Biochemist: The surface this nanobody covers on limonene-1,2-epoxide hydrolase is a largely hydrophobic pocket and its more polar rim.

The target sequence is: MTNNKRTIQKYMEGFRETDREKIQSCLTDDVEWEIPGLFHSRGRAAFNNHIVDPGFAGNPIISVTRMTEENDVVIAEGTVLATREDGTSLPLAFCDVFELENGKIRRLTSYLMETGKPASCSGV

The starting nanobody is: QVQLQESGGGLVQAGGSLRLSCAASGSISNIYRMGWYRQAPGKEREFVAAITSDGSTEYRDSVKGRFTISRDNAKNTVYLQMNSLKPEDTAVYYCAALSISPYAIGDYWGQGTQVTVSS

This is the structural model for those sequences.
């Protein structure tokens, strides 16, 4: 396993545990994160504001099904199962494109898709 | 968890104004977008207005120029100023919030506040 893939494994472990220090250790100071068509953030502090506190719902169940690497780009594909506040499941599929610099994440582009059926009063 | 509490609804005559408030509490650090939806009896819930964390706003076409959404970050509160109200604006207004993290997207809803515009 490459050093870049080890960084992505550590990053994913950080999200499974909601371990902010572990997650931030994987990021450059000027890390960028984009969800195309939704938002773009810059900097480690901004990224940290988007790390969810799981509360009663518990930590997300993250399954990384494949990691593909070329040069300093790692693509991680997988699924997440999370619980909404009302107790219903939120199944997601993801494809994350990581661009690394010296073994740390410099840029993340996230492609996220809800894979379950929408609730009857679909939200945003 | 995020809790949303609406206030400011009521009865008003056509041409009048109301200001709705939505206060957010709980785990609010990852809220990206807050906004308002409305539902009249026998109709589907429809989008009214939203504001994102960067201050960008979006409006349903039928309320543009009449409604203004704004945010007070210190109070974690979003406001909907509704001017030139019409009977067609009569509905229960719901506050909604979009929470975003790399591996979770979720929405939260308030209980709703009634707005009634009499002719």
């Amino acid at each position: 396993m490459t050093n870049n893939k080890r960084t992505i494994q550590k990053y994913m472990e950080g999200f499974r545990e909601t371990d902010r220090e572990k997650i931030q250790s994987c990021l450059t100071d000027d890390v960028e994160w984009e969800i195309p068509g939704l938002f773009h953030s810059r900097g480690r502090a901004a990224f940290n504001n988007h790390i969810v506190d799981p509360g009663f719902a518990g930590n997300p169940i993250i399954s990384v099904t494949r990691m593909t690497e070329e040069n300093d780009v790692v693509i991680a594909e997988g699924t997440v199962l999370a619980t909404r506040e009302d107790g219903t499941s939120l199944p997601l599929a993801f494809c994350d494109v990581f661009e690394l610099e010296n073994g740390k994440i410099r840029r993340l582009t996230s492609y996220l898709m809800e894979t379950g059926k929408p609730a009857s009063c679909s939200g945003v | 968890q995020v809790q949303l509490q609406e206030s400011g609804g009521g009865l008003v005559q056509a041409g009048g104004s109301l200001r709705l408030s939505c206060a957010a509490s709980g785990s609010i650090s990852n809220i990206y977008r807050m906004g308002w939806y409305r539902q009249a009896p026998g109709k589907e819930r429809e989008f009214v207005a939203a504001i994102t964390s960067d201050g960008s706003t979006e409006y349903r076409d039928s309320v543009k120029g009449r409604f203004t959404i704004s945010r007070d970050n210190a109070k974690n509160t979003v406001y909907l100023q509704m001017n030139s109200l019409k009977p067609e604006d009569t509905a229960v207004y719901y506050c909604a919030a979009l929470s975003i993290s790399p591996y979770a997207i979720g929405d939260y809803w308030g209980q709703g506040t009634q707005v009634t515009v009499s002719s």

Numbering runs sequentially along each chain, not by an antibody scheme. What touches what?

Structural biologist: All the structures and binding outcomes here are computed, not measured. The binder's CDR3 loop places Y103 among target Y11, M12, F15, I62, V80 and F94, with a hydrogen bond to D96. Binder I100, P102 and I105 add hydrophobic contacts, while CDR1 rests against target L38 and H50.

Biochemist: Does Y103W+I105L make this binder stickier?

Structural biologist: No, it is predicted to be less sticky. Tryptophan is bulkier and lacks the hydroxyl suited to target D96, while leucine reshapes the side chain lying against target L112. No reliable pose emerges, and the two effects cannot be separated.

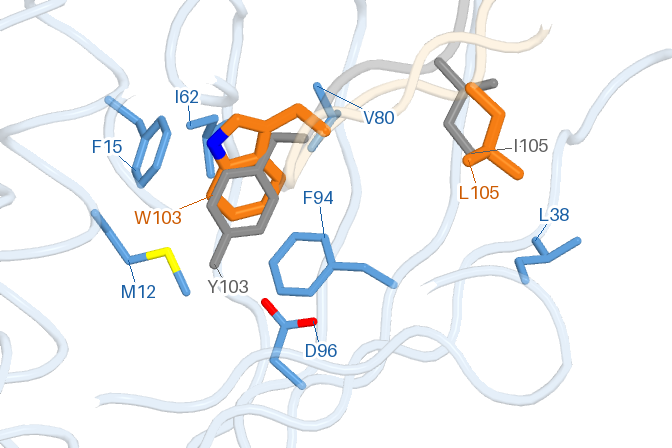
Y103W+I105L near target F15, L38, F94 and D96, with old side chains gray, new ones orange and target residues blue. Dashes in these pictures mark polar contacts in a single prediction; the text counts only contacts that most of the models share.

Biochemist: Is binding gained or reduced with N30S?

Structural biologist: Reduced, in the prediction. Binder N30, in CDR1, leans on target H50. Serine may be too short to do so, though the mutant's placement is uncertain.

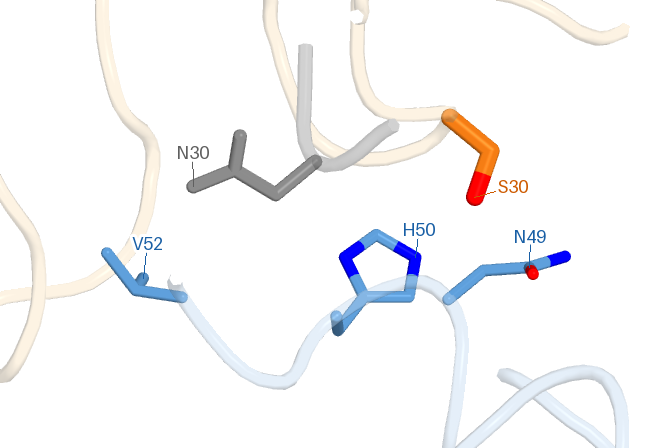
N30S laid onto the baseline pose, beside target N49, H50 and V52.

Biochemist: So if I introduce Y103N, does binding go down?

Structural biologist: Yes, predicted binding drops, and the starting design remains the baseline. There is no trustworthy pose, but a small polar amide is presumably a poor substitute for a ring among target M12, F15 and F94.

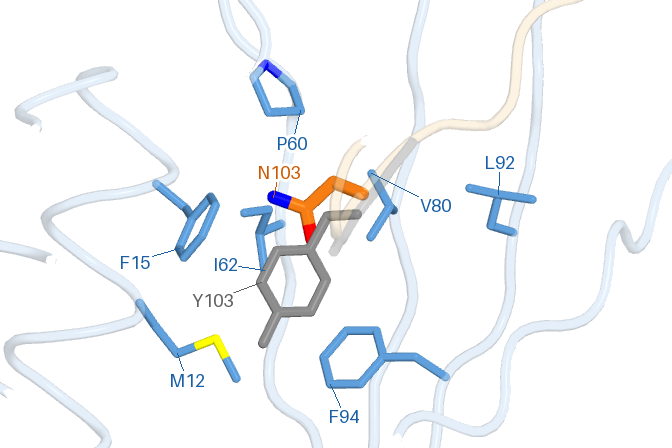
Y103N overlaid on the baseline pose, among target M12, F15, I62 and F94.

Biochemist: Is the A104Y mutant a stronger binder than the baseline?

Structural biologist: Yes, it is modelled as stronger and becomes the baseline. This CDR3 alanine only grazes target V52 and L92, whereas tyrosine lies against D53, F56, P60 and A82, probably filling unused space. The pose also shifts: binder S99 gains a hydrogen bond to target D53, binder S101 meets target H50, and binder I105 reaches target L92.

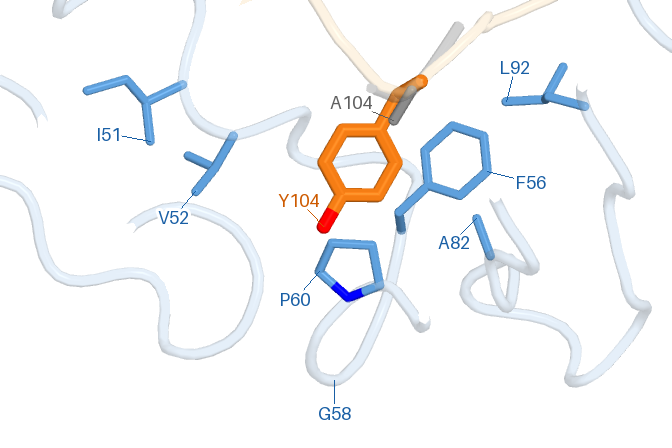
A104Y with target V52, F56, P60 and A82.

Biochemist: Could S101R weaken the interaction?

Structural biologist: Yes, it is expected to. Serine at this CDR3 position sits against target H50, but arginine only skims that area. The binder shifts, losing its S99 bond to target D53 and its N30 and I100 contacts with target H50 and I35, respectively. The long, charged side chain may not fit comfortably.

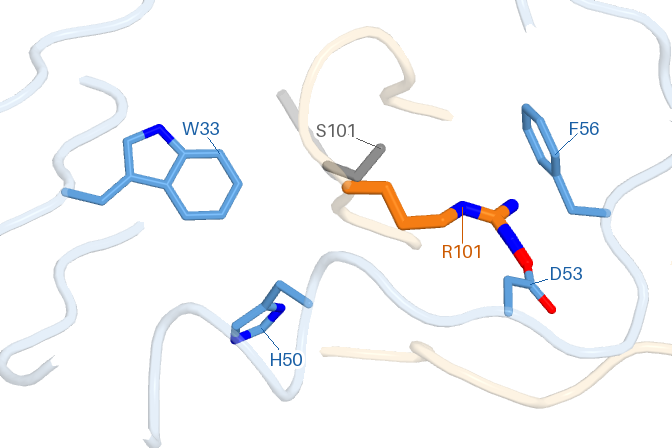
S101R near target W33, H50, D53 and F56.

Biochemist: Tell me whether binding rises after S99R.

Structural biologist: No, predicted binding stays about flat, so serine stays. This CDR3 residue trades its hydrogen bond to target D53 for contact with F56 and a salt bridge to E85. The pose moves, making some contacts and breaking others, including binder Y32 against target L38. Gains and losses seem to cancel.

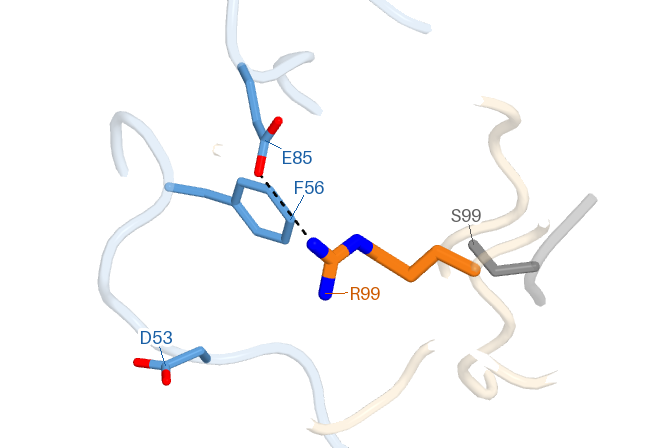
S99R with target D53, F56 and E85.

Biochemist: Does S101N make the binder stickier?

Structural biologist: No, it is computed to be about equally sticky and is not kept. Asparagine hydrogen-bonds to the backbone of target H50 and I51, but neighboring binder residues lose contact with target I35, H50 and P60. New hydrogen bonds need not pay, since polar groups give up water to form them.

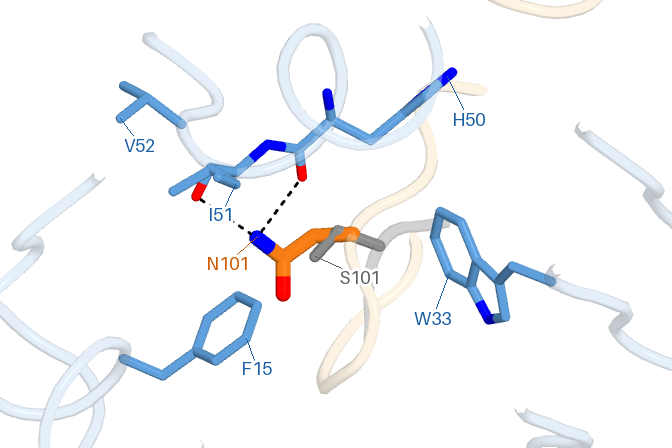
S101N beside target W33, H50 and I51.

Biochemist: Is binding gained or reduced with T52R+I105F?

Structural biologist: Gained, by prediction, and both join A104Y in the baseline. In CDR2, threonine has no consistent partner, while arginine reaches the backbone of target L38 with a hydrogen bond. Phenylalanine keeps isoleucine's partners, target L92 and L112, and offers them a broader hydrophobic face. Either mutation, or both, could be responsible.

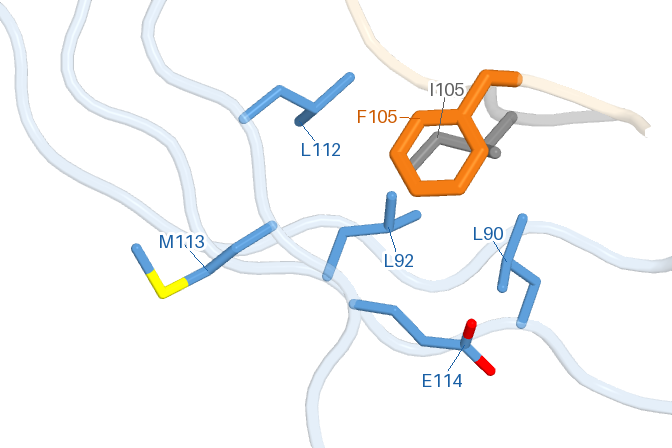
I105F among target L90, L92, L112 and E114.

Biochemist: If I introduce S101N+Y104A, does binding go down?

Structural biologist: Yes, predicted binding drops sharply, with no dependable pose. Alanine removes the tyrosine that covers target F56, P60 and A82 and bonds to the D53 backbone. That is the likelier cause, since S101N alone is roughly neutral on the previous baseline.

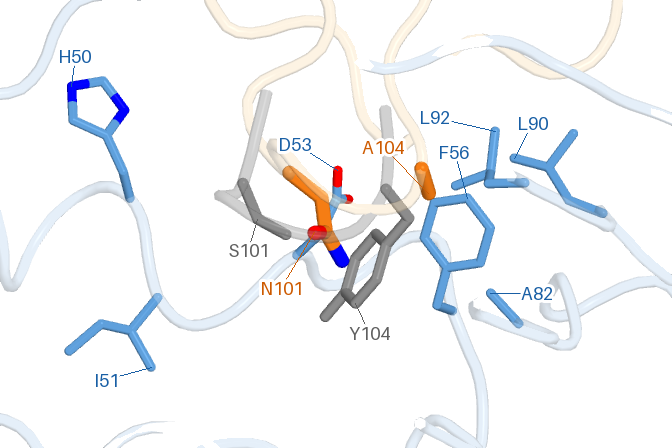
S101N+Y104A near target H50, D53, F56 and A82.

Biochemist: Is Y32L+Y103P a stronger binder than the baseline?

Structural biologist: No, it is predicted to be far weaker and cannot be placed with confidence. CDR1 loses the ring lying on target L38 and F39. Proline removes the pocket-filling ring and its hydroxyl for target D96, and may also distort CDR3. Each mutation's share is unknown.

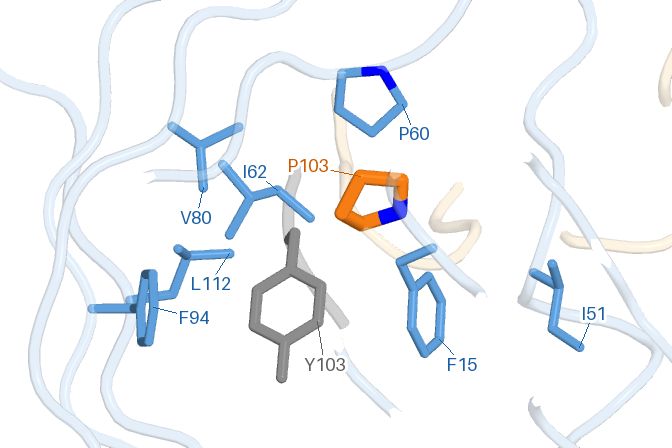
Y103P laid onto the baseline pose, among target F15, I62, V80 and F94.

Biochemist: Could S29Q+Y104R weaken the interaction?

Structural biologist: Yes, the modelled interaction is weaker. In CDR1, serine bonds to the backbone of target N49, a residue glutamine merely brushes. Arginine still lies along target F56, P60 and A82, but bonds to the backbone of G58 instead of D53. Binder Y108 also loses its bond to target D53. Disturbed hydrogen bonding at either site could explain the decline.

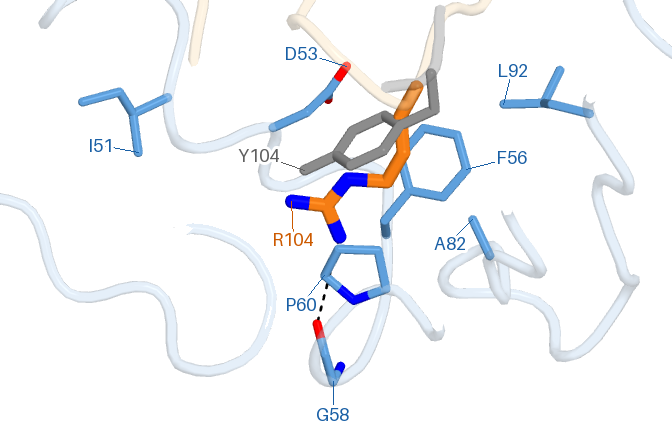
Y104R with target D53, F56, G58, P60 and A82.

Biochemist: Does binding rise after Y103M+F105L?

Structural biologist: No, computed binding falls steeply. Methionine still touches target M12, F15 and I62, but gives up Y11, V80, F94 and the D96 hydrogen bond. Leucine hardly reaches target L92 and L112, where phenylalanine sits snugly, and CDR1 contacts rearrange. Hydrophobicity without the matching shape appears insufficient for this pair.

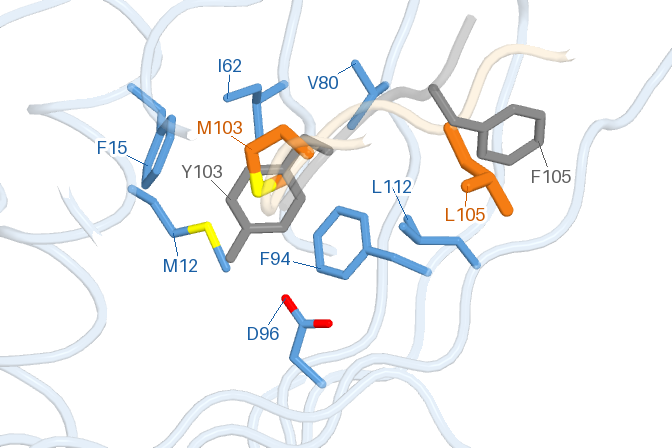
Y103M+F105L among target M12, F15, I62, D96 and L112.

Biochemist: Does I100Q+Y104V make the binder stickier?

Structural biologist: No, much less sticky, according to the prediction. Glutamine puts a polar group where isoleucine meets target W33, I35 and F39, and valine lacks tyrosine's reach toward target D53, F56 and P60. Both plausibly hurt, but there is no reliable pose to show how.

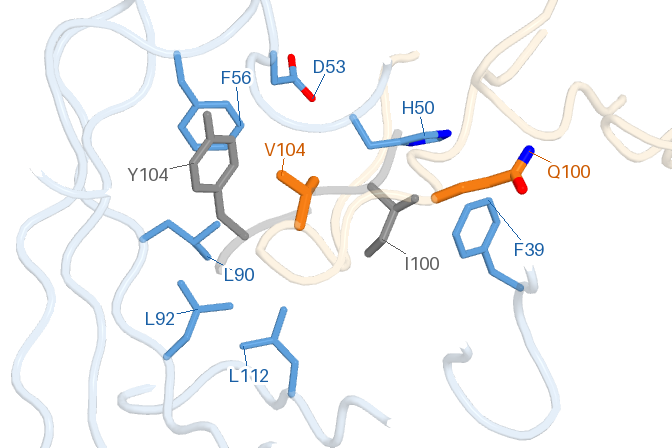
I100Q+Y104V overlaid on the baseline pose, near target F39, H50, D53 and F56.

Biochemist: Is binding gained or reduced with S101G?

Structural biologist: The prediction is a gain, and glycine enters the baseline. Like the serine it replaces, it makes only glancing contact, so the changes lie elsewhere. Binder P102 meets target H50, binder Y103 bonds to target Y11, and binder Y104 bonds to the target's H50 backbone. Some contacts go, including binder I100 against target W33. Glycine's small size and flexibility may let the loop settle better.

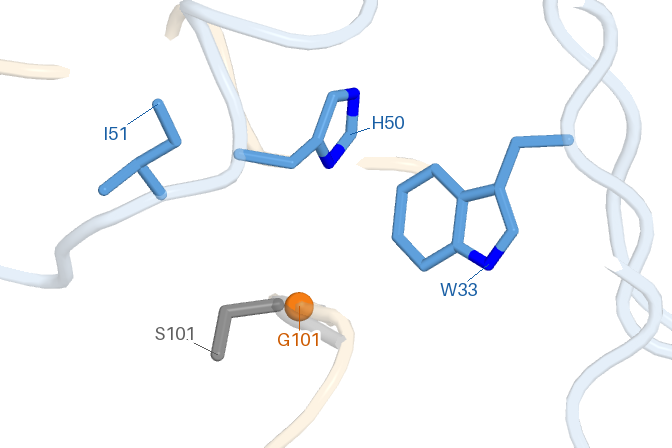
S101G beside target W33, H50 and I51.

Biochemist: So if I introduce N30Y+S99I, does binding go down?

Structural biologist: Yes, it is predicted to drop a long way. Binder N30 and S99 both hydrogen-bond to target D53, and N30 also bonds to the target's V52 backbone. Tyrosine instead rests on target F39 and H50, while isoleucine scarcely contacts V52. Binder R52 also loses a bond to the target's G37 backbone. Depriving the target's aspartate of polar partners is a plausible cost.

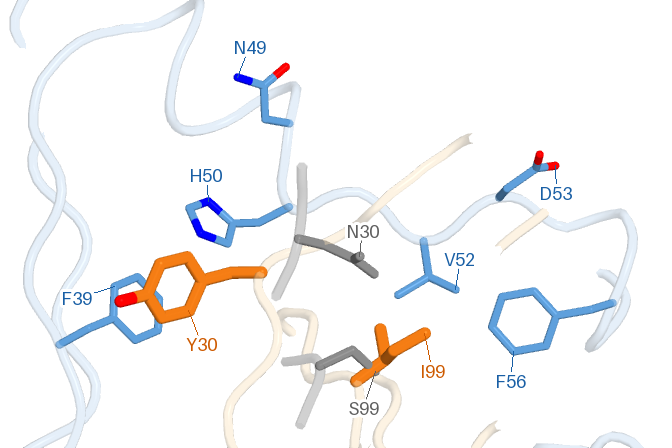
N30Y+S99I with target F39, H50, V52 and D53.

Biochemist: Which design comes out best overall?

Structural biologist: The one carrying T52R+S101G+A104Y+I105F. It is predicted to bind far better than the start, with a confidently modelled interface.

Its sequence is: QVQLQESGGGLVQAGGSLRLSCAASGSISNIYRMGWYRQAPGKEREFVAAIRSDGSTEYRDSVKGRFTISRDNAKNTVYLQMNSLKPEDTAVYYCAALSIGPYYFGDYWGQGTQVTVSS

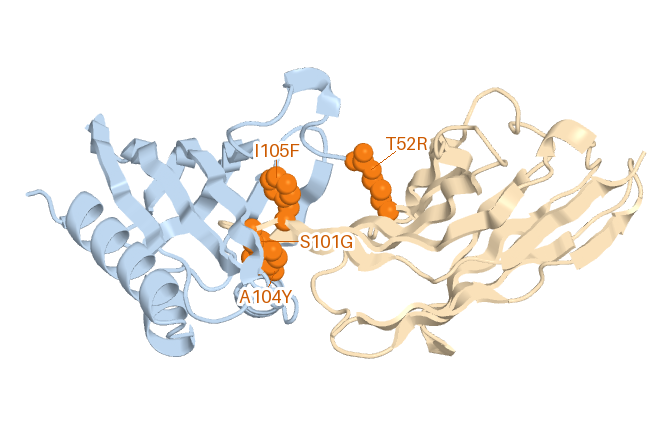
The final complex, with the target pale blue, the binder pale orange and side chains that differ from the start as orange spheres.

Biochemist: What does this target want from a binder?

Structural biologist: The predictions favor an aromatic stretch in CDR3. Binder Y103 fills the hydrophobic pocket while bonding to target Y11 and D96, and every mutant replacing it fares worse. Binder Y104 supplies a ring against target F56 and hydrogen bonds to the nearby backbone. Binder F105 covers target L92 and L112, though its benefit appears only together with binder R52, which reaches the target backbone at G37 and L38.

Around that core, they favor hydrophobic I100 and P102 facing target I35, F39, F15 and W33, with glycine between them at binder position 101. At the rim, they favor keeping the binder's polar N30 and S99 as partners for target D53, although arginine at 99 is tolerated on an earlier baseline. They argue against arginine at binder position 101, shrinking the aromatic side chains, or exchanging that polar pair for bulkier, more hydrophobic residues.